The starting design is a 126-residue nanobody (VHH) modelled against a DUF2188 domain-containing protein from Caulobacter, possibly a single domain of it. Every structure and binding effect described here is computed, not measured.

Target: MSDAAHCQRIEIAHVPDGWVVTEDGRLAGFFDSAETAYKRALAICGELFERGVPSRVYELPALA

Starting nanobody: EVQLVESGGGLVQAGDSLRLSCTASGRDISKFDMAWFRQAPGKEREFVSVIKRLLRRTDYADSVRGRFSISADSAKNTVYLQMNSLKPEDTAVYYCAVSERFTLRLRMPPSSYDHWGQGTQVTVSS

The predicted pose of the binder on its target:
């Protein structure tokens, strides 16, 4: 497990029209379901892992 | 790549309305945050309004709340600022800006915006 201080941050958020995935704060995908969003986030993590870059997935809180 | 062009500025009298447009080219901005800022001579650029597309949220500076309205037309890749009940204090160059970041915060500083338009002058005479 990667140290959070040195990890690339992958975020998942539930928004009104679907699910957002970000990579270090930048939009990395928008999906109709949580399942496809998590699949995308894991794919990003796998790509980073192959390049030796630690990462961690975070689920952002709901706004309201 | 992303280019923003503002239009709709001009010289008007206090109490008048104007609608500013900010049209993007190079990329579809329908999922990005878009903001309007303004800068009067000798002052720092200040926040006016934001539309956060993915959150379906908007926010306004207190000085314009209730008078200005931000909206978007995804088919035209354009964001608008409807400015009603204009005052001399609204005189400024108005800039649109886009951020490719996703954040839950409504207001972000100018440094958080990736692309800026050239600005359009709004002058409100008494």
């Amino acid at each position: 497990m990667s140290d959070a201080a040195h990890c690339q941050r992958i975020e998942i958020a539930h928004v009104p029209d679907g699910w957002v995935v970000t990579e270090d704060g930048r939009l990395a995908g928008f999906f109709d379901s949580a399942e496809t969003a998590y699949k995308r986030a894991l794919a990003i993590c796998g790509e980073l892992f192959e390049r030796g870059v630690p990462s961690r997935v975070y689920e952002l809180p709901a706004l309201a | 790549e992303v280019q923003l062009v503002e239009s709709g500025g001009g010289l008007v009298q206090a109490g008048d309305s104007l609608r500013l447009s900010c049209t993007a080219s190079g990329r579809d901005i329908s999922k990005f945050d878009m903001a309007w800022f303004r800068q009067a001579p000798g002052k720092e650029r200040e926040f006016v309004s934001v539309i956060k597309r993915l959150l379906r949220r908007t926010d306004y500076a207190d000085s314009v709340r209730g008078r200005f309205s931000i909206s978007a037309d995804s088919a035209k890749n354009t964001v608008y600022l409807q400015m009603n009940s204009l005052k001399p204090e609204d005189t400024a160059v108005y800039y649109c800006a886009v951020s490719e970041r996703f954040t839950l915060r409504l207001r972000m500083p100018p440094s958080s915006y990736d692309h800026w338009g050239q600005g359009t002058q709004v002058t409100v005479s008494s």

Numbering is sequential along each chain, with no antibody scheme. The nanobody's CDR3 lies along a target strand, with E100 and F102 forming backbone hydrogen bonds to target L27 and G25. The F102 ring rests among target A13, V15, V20, T22 and L60. Nanobody R101 hydrogen-bonds to the target's D24 backbone, D114 forms a salt bridge with target R26, and L104 meets target L60, P61 and L63.

In CDR1, K31 touches target L27 and F30, and F32 touches L27. In CDR2, L54 covers target V20 and F30, L55 reaches L63, and R56 lies against P16 while pairing with D17.

All substitutions are in the nanobody. Each design is compared with the parent sequence, meaning the best so far.

## Design 1

Q: What does L54M do in CDR2?

A: It is predicted to be damaging. Methionine meets target V20 and F30 just as leucine does, so the contacts do not explain the loss. Its greater flexibility may be a cost.

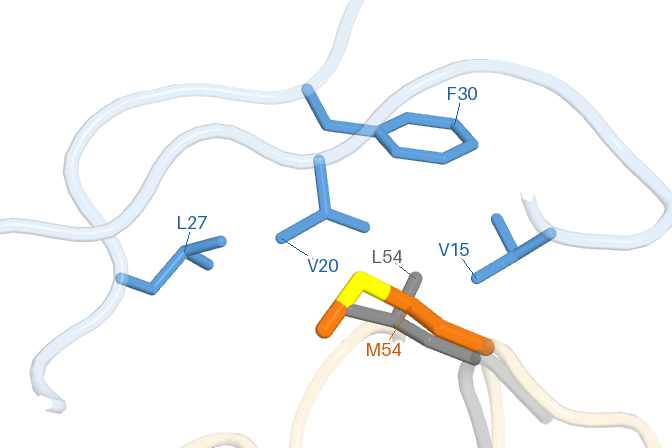
L54M near target V20 and F30, with the old side chain gray, the new one orange and target residues blue. The close-ups each come from a single predicted structure, whose polar contacts are dashed; some don't hold up in repeat predictions, and the text doesn't count them.

## Design 2

Q: How do F102M and D114E fare in CDR3?

A: They are predicted to be severely damaging, and no reliable placement emerges. Losing the ring over target V15, V20 and T22 could be responsible, as could lengthening the acid that pairs with target R26.

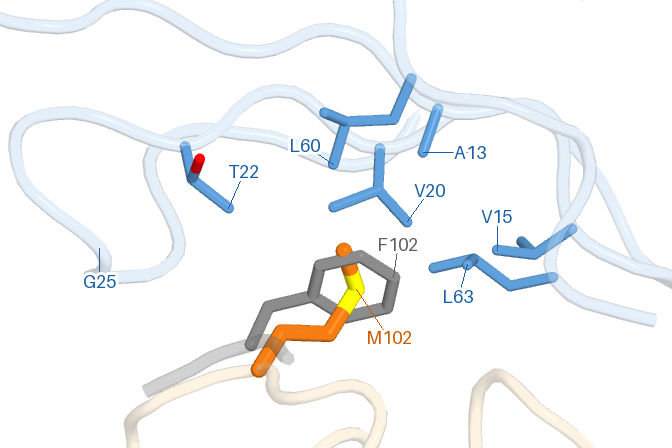
F102M among target A13, V15, V20 and T22.

## Design 3

Q: What follows from F32E with L55H?

A: The prediction is heavy damage, with the binding position left uncertain. Hydrophobic residues that touched target L27 and L63 both become polar, and their effects cannot be separated.

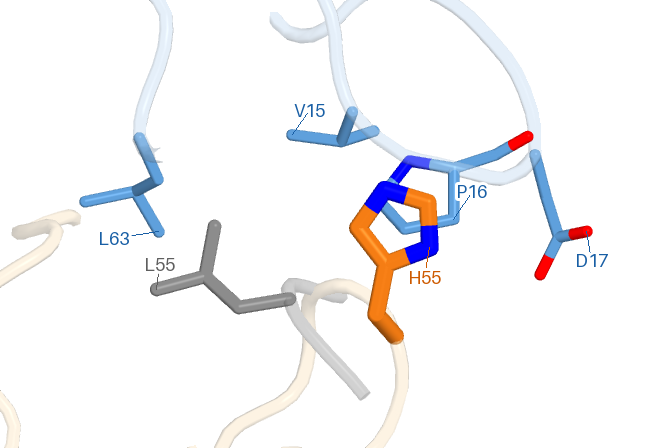
L55H, overlaid on the parent's pose, near target P16, D17 and L63.

## Design 4

Q: What about F32N in CDR1?

A: This is predicted to be advantageous. Asparagine gives up the contact with target L27, which nanobody L54 now picks up. Removing the ring may let L54 settle more fully. F32N enters the parent sequence.

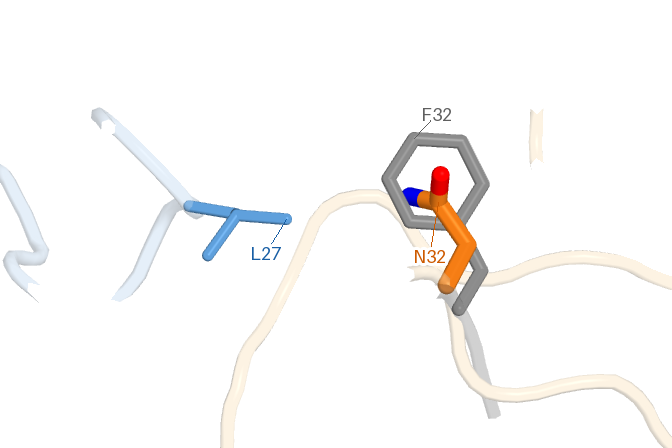
F32N beside target L27.

## Design 5

Q: How do K31N and L104R compare with the parent?

A: Together they are predicted to be advantageous, and both are kept. N31 only grazes target L27 and F30, where lysine had rested on F30. R104 retains target L63, reaches L60 and hydrogen-bonds to the P61 backbone, which leucine's side chain cannot do. That bond may help, though neither substitution is tested alone.

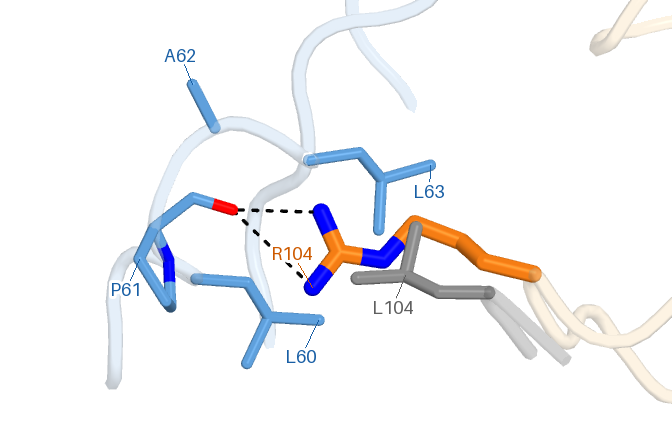
L104R beside target L60, P61 and L63.

## Design 6

Q: What is the effect of L54I?

A: The swap is predicted to be damaging. Isoleucine still meets target V20, L27 and F30, although nanobody R104 loses target L60. Branching nearer the backbone may fit less well, but the contacts offer no clear cause.

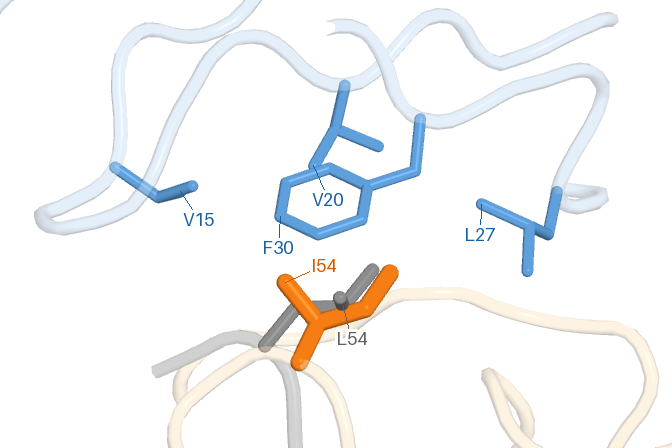
L54I near target V20, L27 and F30.

## Design 7

Q: What happens with F102K?

A: It is predicted to be severely damaging, leaving no trustworthy pose. The ring covered target V15, V20 and T22, a largely nonpolar surface that probably cannot compensate for burying a charge.

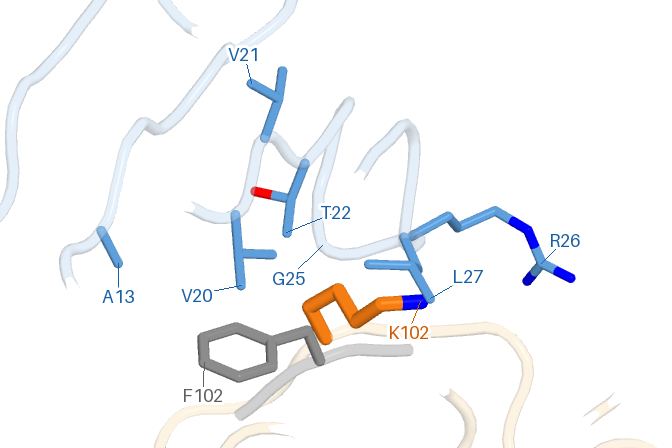
F102K, overlaid on the parent's pose, near target V20, T22 and G25.

## Design 8

Q: How does R101L fare in CDR3?

A: It is predicted to be tolerated, with no real change. Leucine loses the hydrogen bond to the target's D24 backbone, but lies against target R26 without arginine's like-charge repulsion. These effects may cancel. The parent keeps R101.

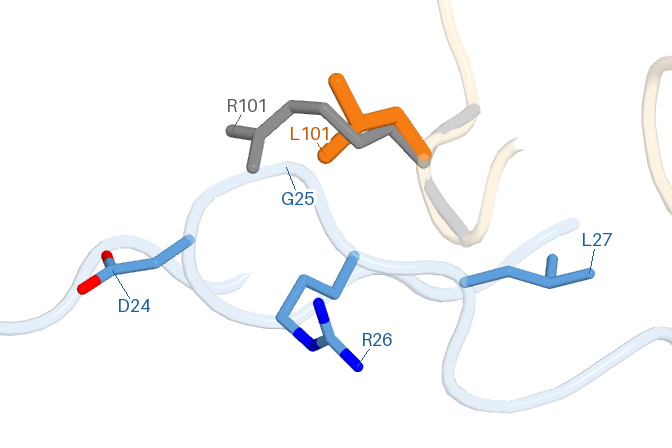
R101L beside target D24, G25 and R26.

## Design 9

Q: What do N31R and L54R do together?

A: The pair is predicted to be strongly damaging. R31 finds no lasting partner, while R54 stays on target V20 and F30 but loses L27. Charge on this hydrophobic patch is a plausible cost, though R31 may contribute.

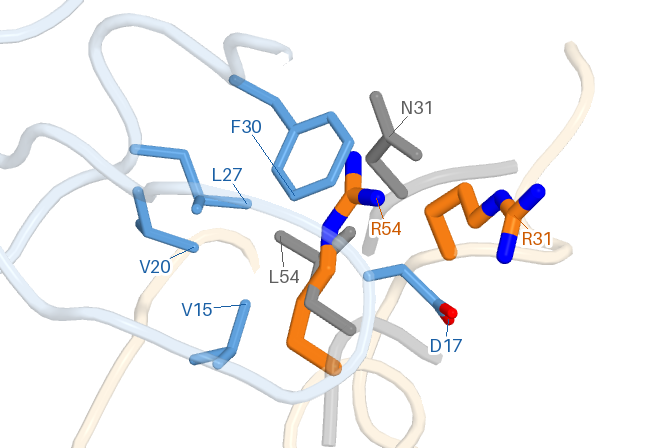
L54R and N31R near target V20, L27 and F30.

## Design 10

Q: What about N31F with L54M?

A: This combination is predicted to be damaging. F31 makes firmer contact with target F30, but M54 loses target L27. Methionine also fared poorly alone, so the new ring is not necessarily at fault.

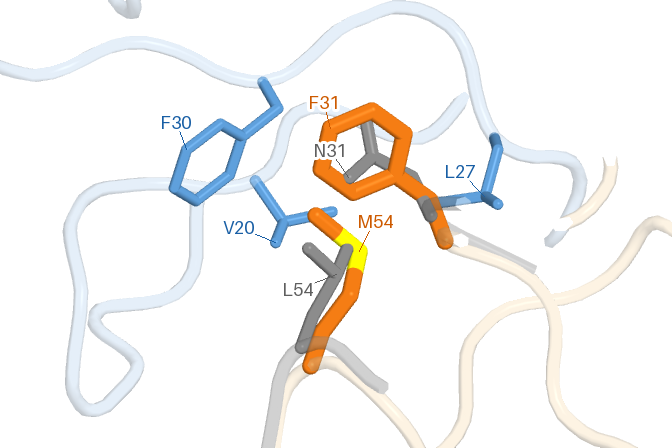
L54M and N31F near target V20, L27 and F30.

## Design 11

Q: What follows from L55Y and F102N?

A: Severe damage is predicted. N102 hydrogen-bonds to target G25 but no longer covers V15, V20 and T22. Y55 reaches target A13, whereas leucine only brushed V15 and P16. The nanobody shifts, breaking the links from its E100 and D114 to target L27 and R26. Polar bonding seems a poor replacement for the ring, although Y55 may also drive the shift.

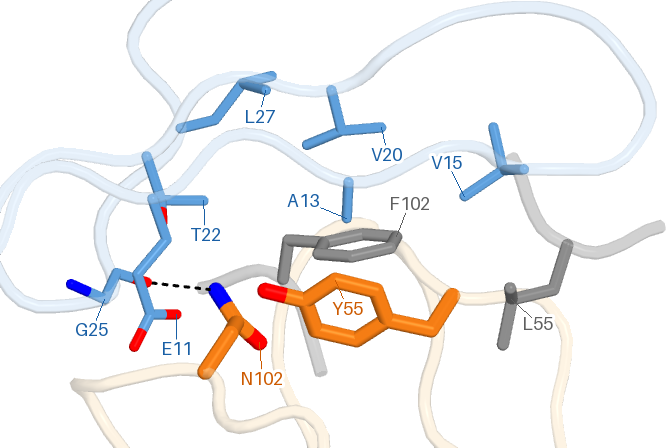
F102N and L55Y near target A13, V15, V20 and G25.

## Design 12

Q: How do L54G and R101G fare?

A: They are predicted to be highly damaging. G54 scarcely reaches the target patch leucine covered, and G101 loses the bond to target D24. The salt bridge to target D17 and the backbone bond to L27 also disappear, suggesting that the glycines loosen both loops.

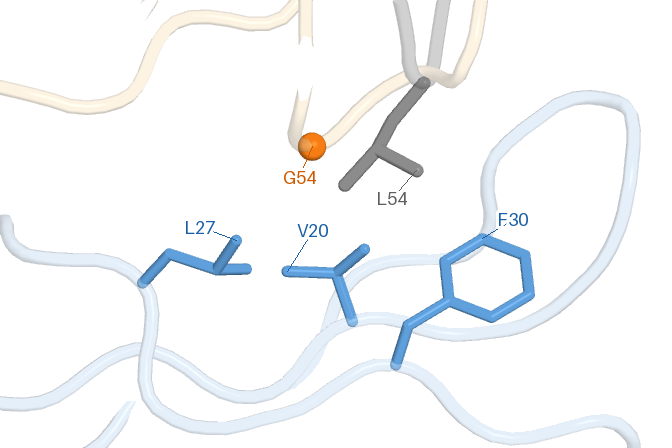
L54G near target V20, L27 and F30.

## Design 13

Q: What is the effect of R56K with F102W?

A: The pair is predicted to be advantageous and joins the parent sequence. K56 preserves the salt bridge to target D17. W102 keeps the ring's contacts and the G25 backbone bond, and adds target A13 and L27, while nanobody L54 releases L27. The larger ring plausibly fills the site better, but K56 may share the credit.

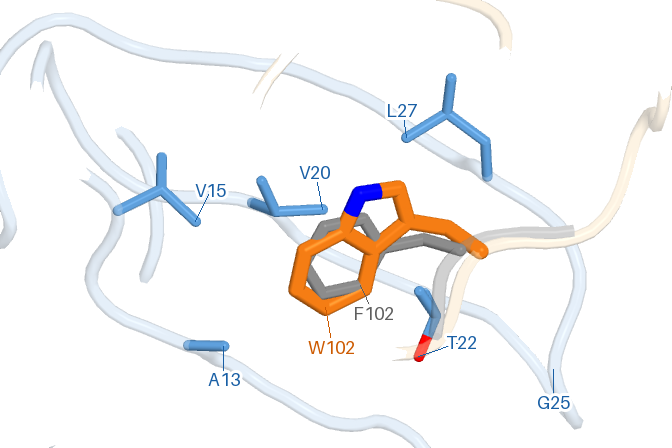
F102W among target A13, V15, V20, T22 and L27.

## Design 14

Q: What does L54N do?

A: It is predicted to be damaging. Asparagine still touches target V20 and F30, but its amide probably gives up water without gaining a hydrogen-bond partner.

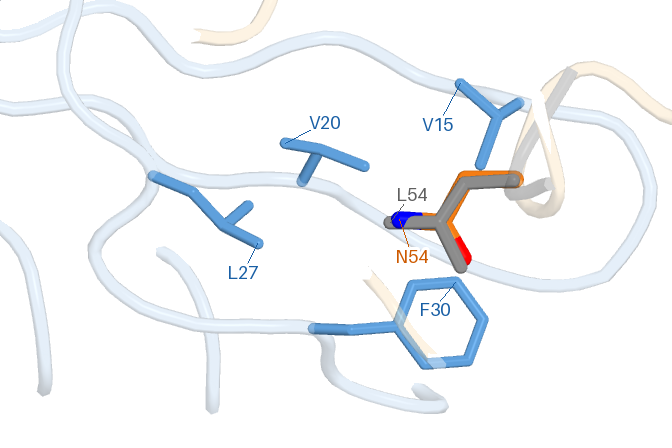
L54N near target V20 and F30.

## Design 15

Q: What happens with R104I?

A: This substitution is predicted to be damaging. Isoleucine only skims target L60 and L63 and loses the hydrogen bond to the P61 backbone. Arginine's reach and polar tip both appear useful.

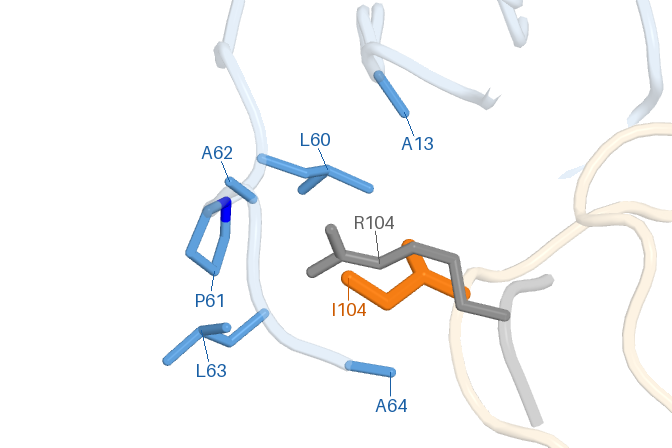
R104I beside target L60, P61 and L63.

## Design 16

Q: How do K56G and W102F compare with the parent?

A: Together they are predicted to be damaging. G56 abandons target P16 and the D17 salt bridge, while the smaller ring gives up target A13 and L27. Either loss could matter.

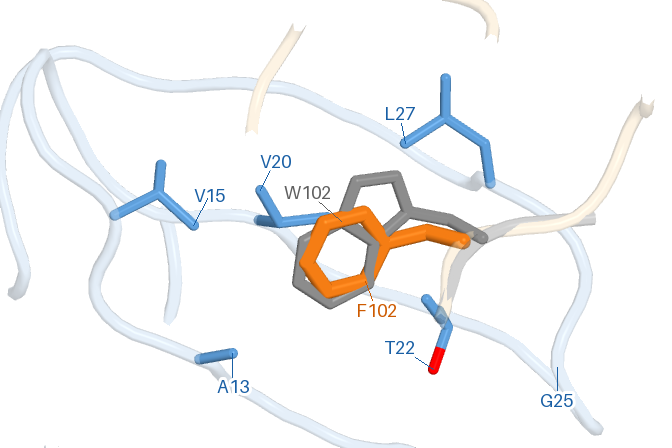
W102F among target A13, V15, V20, T22 and L27.

## Design 17

Q: What about R101I with W102L?

A: The design is predicted to suffer severe damage. I101 lies against target G25 and R26 without bonding to D24. L102 keeps target V20 and T22 but loses A13, V15 and L27. Since leucine is tolerated at 101, the missing ring is the likelier cause, though this is unproven.

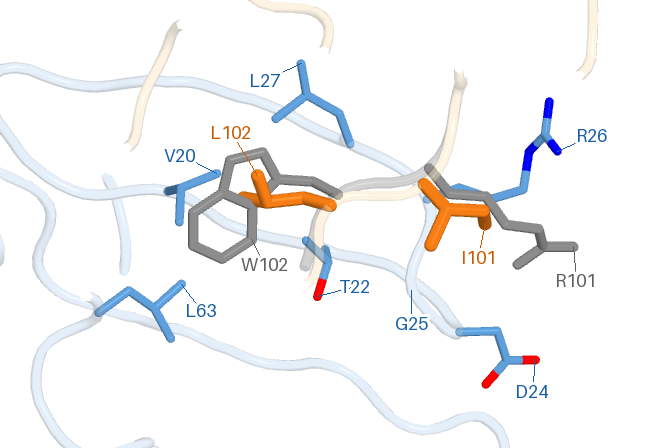
W102L and R101I near target V20, T22, G25 and R26.

## Design 18

Q: What do L54R and R104Y do together?

A: They are predicted to be damaging. R54 again brings charge to target V20 and F30. Y104 retains target L60 and L63 and adds A13, but trades the backbone hydrogen bond to P61 for one to H14. Neither effect is isolated, and the parent stands.

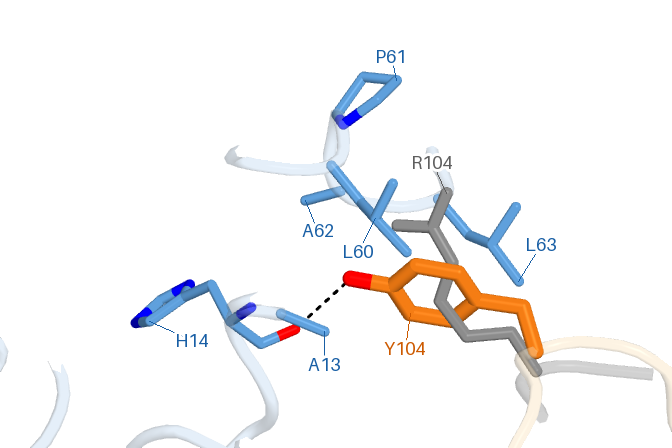
R104Y near target A13, H14, L60 and L63.

## What the target wants

Design 13 is the best overall, carrying K31N, F32N, R56K, F102W and L104R. It is predicted to be strongly advantageous over the start, with a confidently modelled interface.

Final nanobody: EVQLVESGGGLVQAGDSLRLSCTASGRDISNNDMAWFRQAPGKEREFVSVIKRLLKRTDYADSVRGRFSISADSAKNTVYLQMNSLKPEDTAVYYCAVSERWTRRLRMPPSSYDHWGQGTQVTVSS

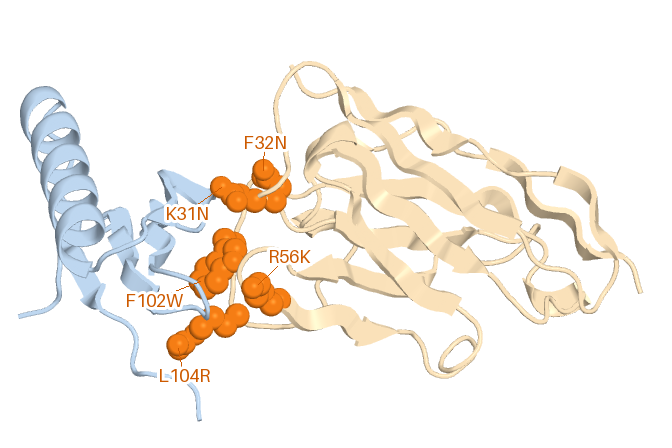
The final complex, with the target pale blue, the nanobody pale orange and side chains that differ from the start as orange spheres.

The predictions favor a CDR3 backbone paired with target G25 and L27, and a large aromatic at nanobody position 102, with tryptophan spanning target A13, V15, V20, T22 and L27. They favor leucine at 54 against target V20 and F30, and arginine at 104, lying along target L60 and L63 and bonding to the P61 backbone.

The best design also keeps a positive residue at 56 for target D17 and aspartate at 114 for target R26, although neither is tested alone. Position 101 accepts arginine or leucine, and CDR1 does well with small, polar asparagines at 31 and 32.

The predictions argue against nonaromatic residues at 102, isoleucine at 104, glycines in place of contacting side chains, and every replacement tried for L54, even the hydrophobic ones.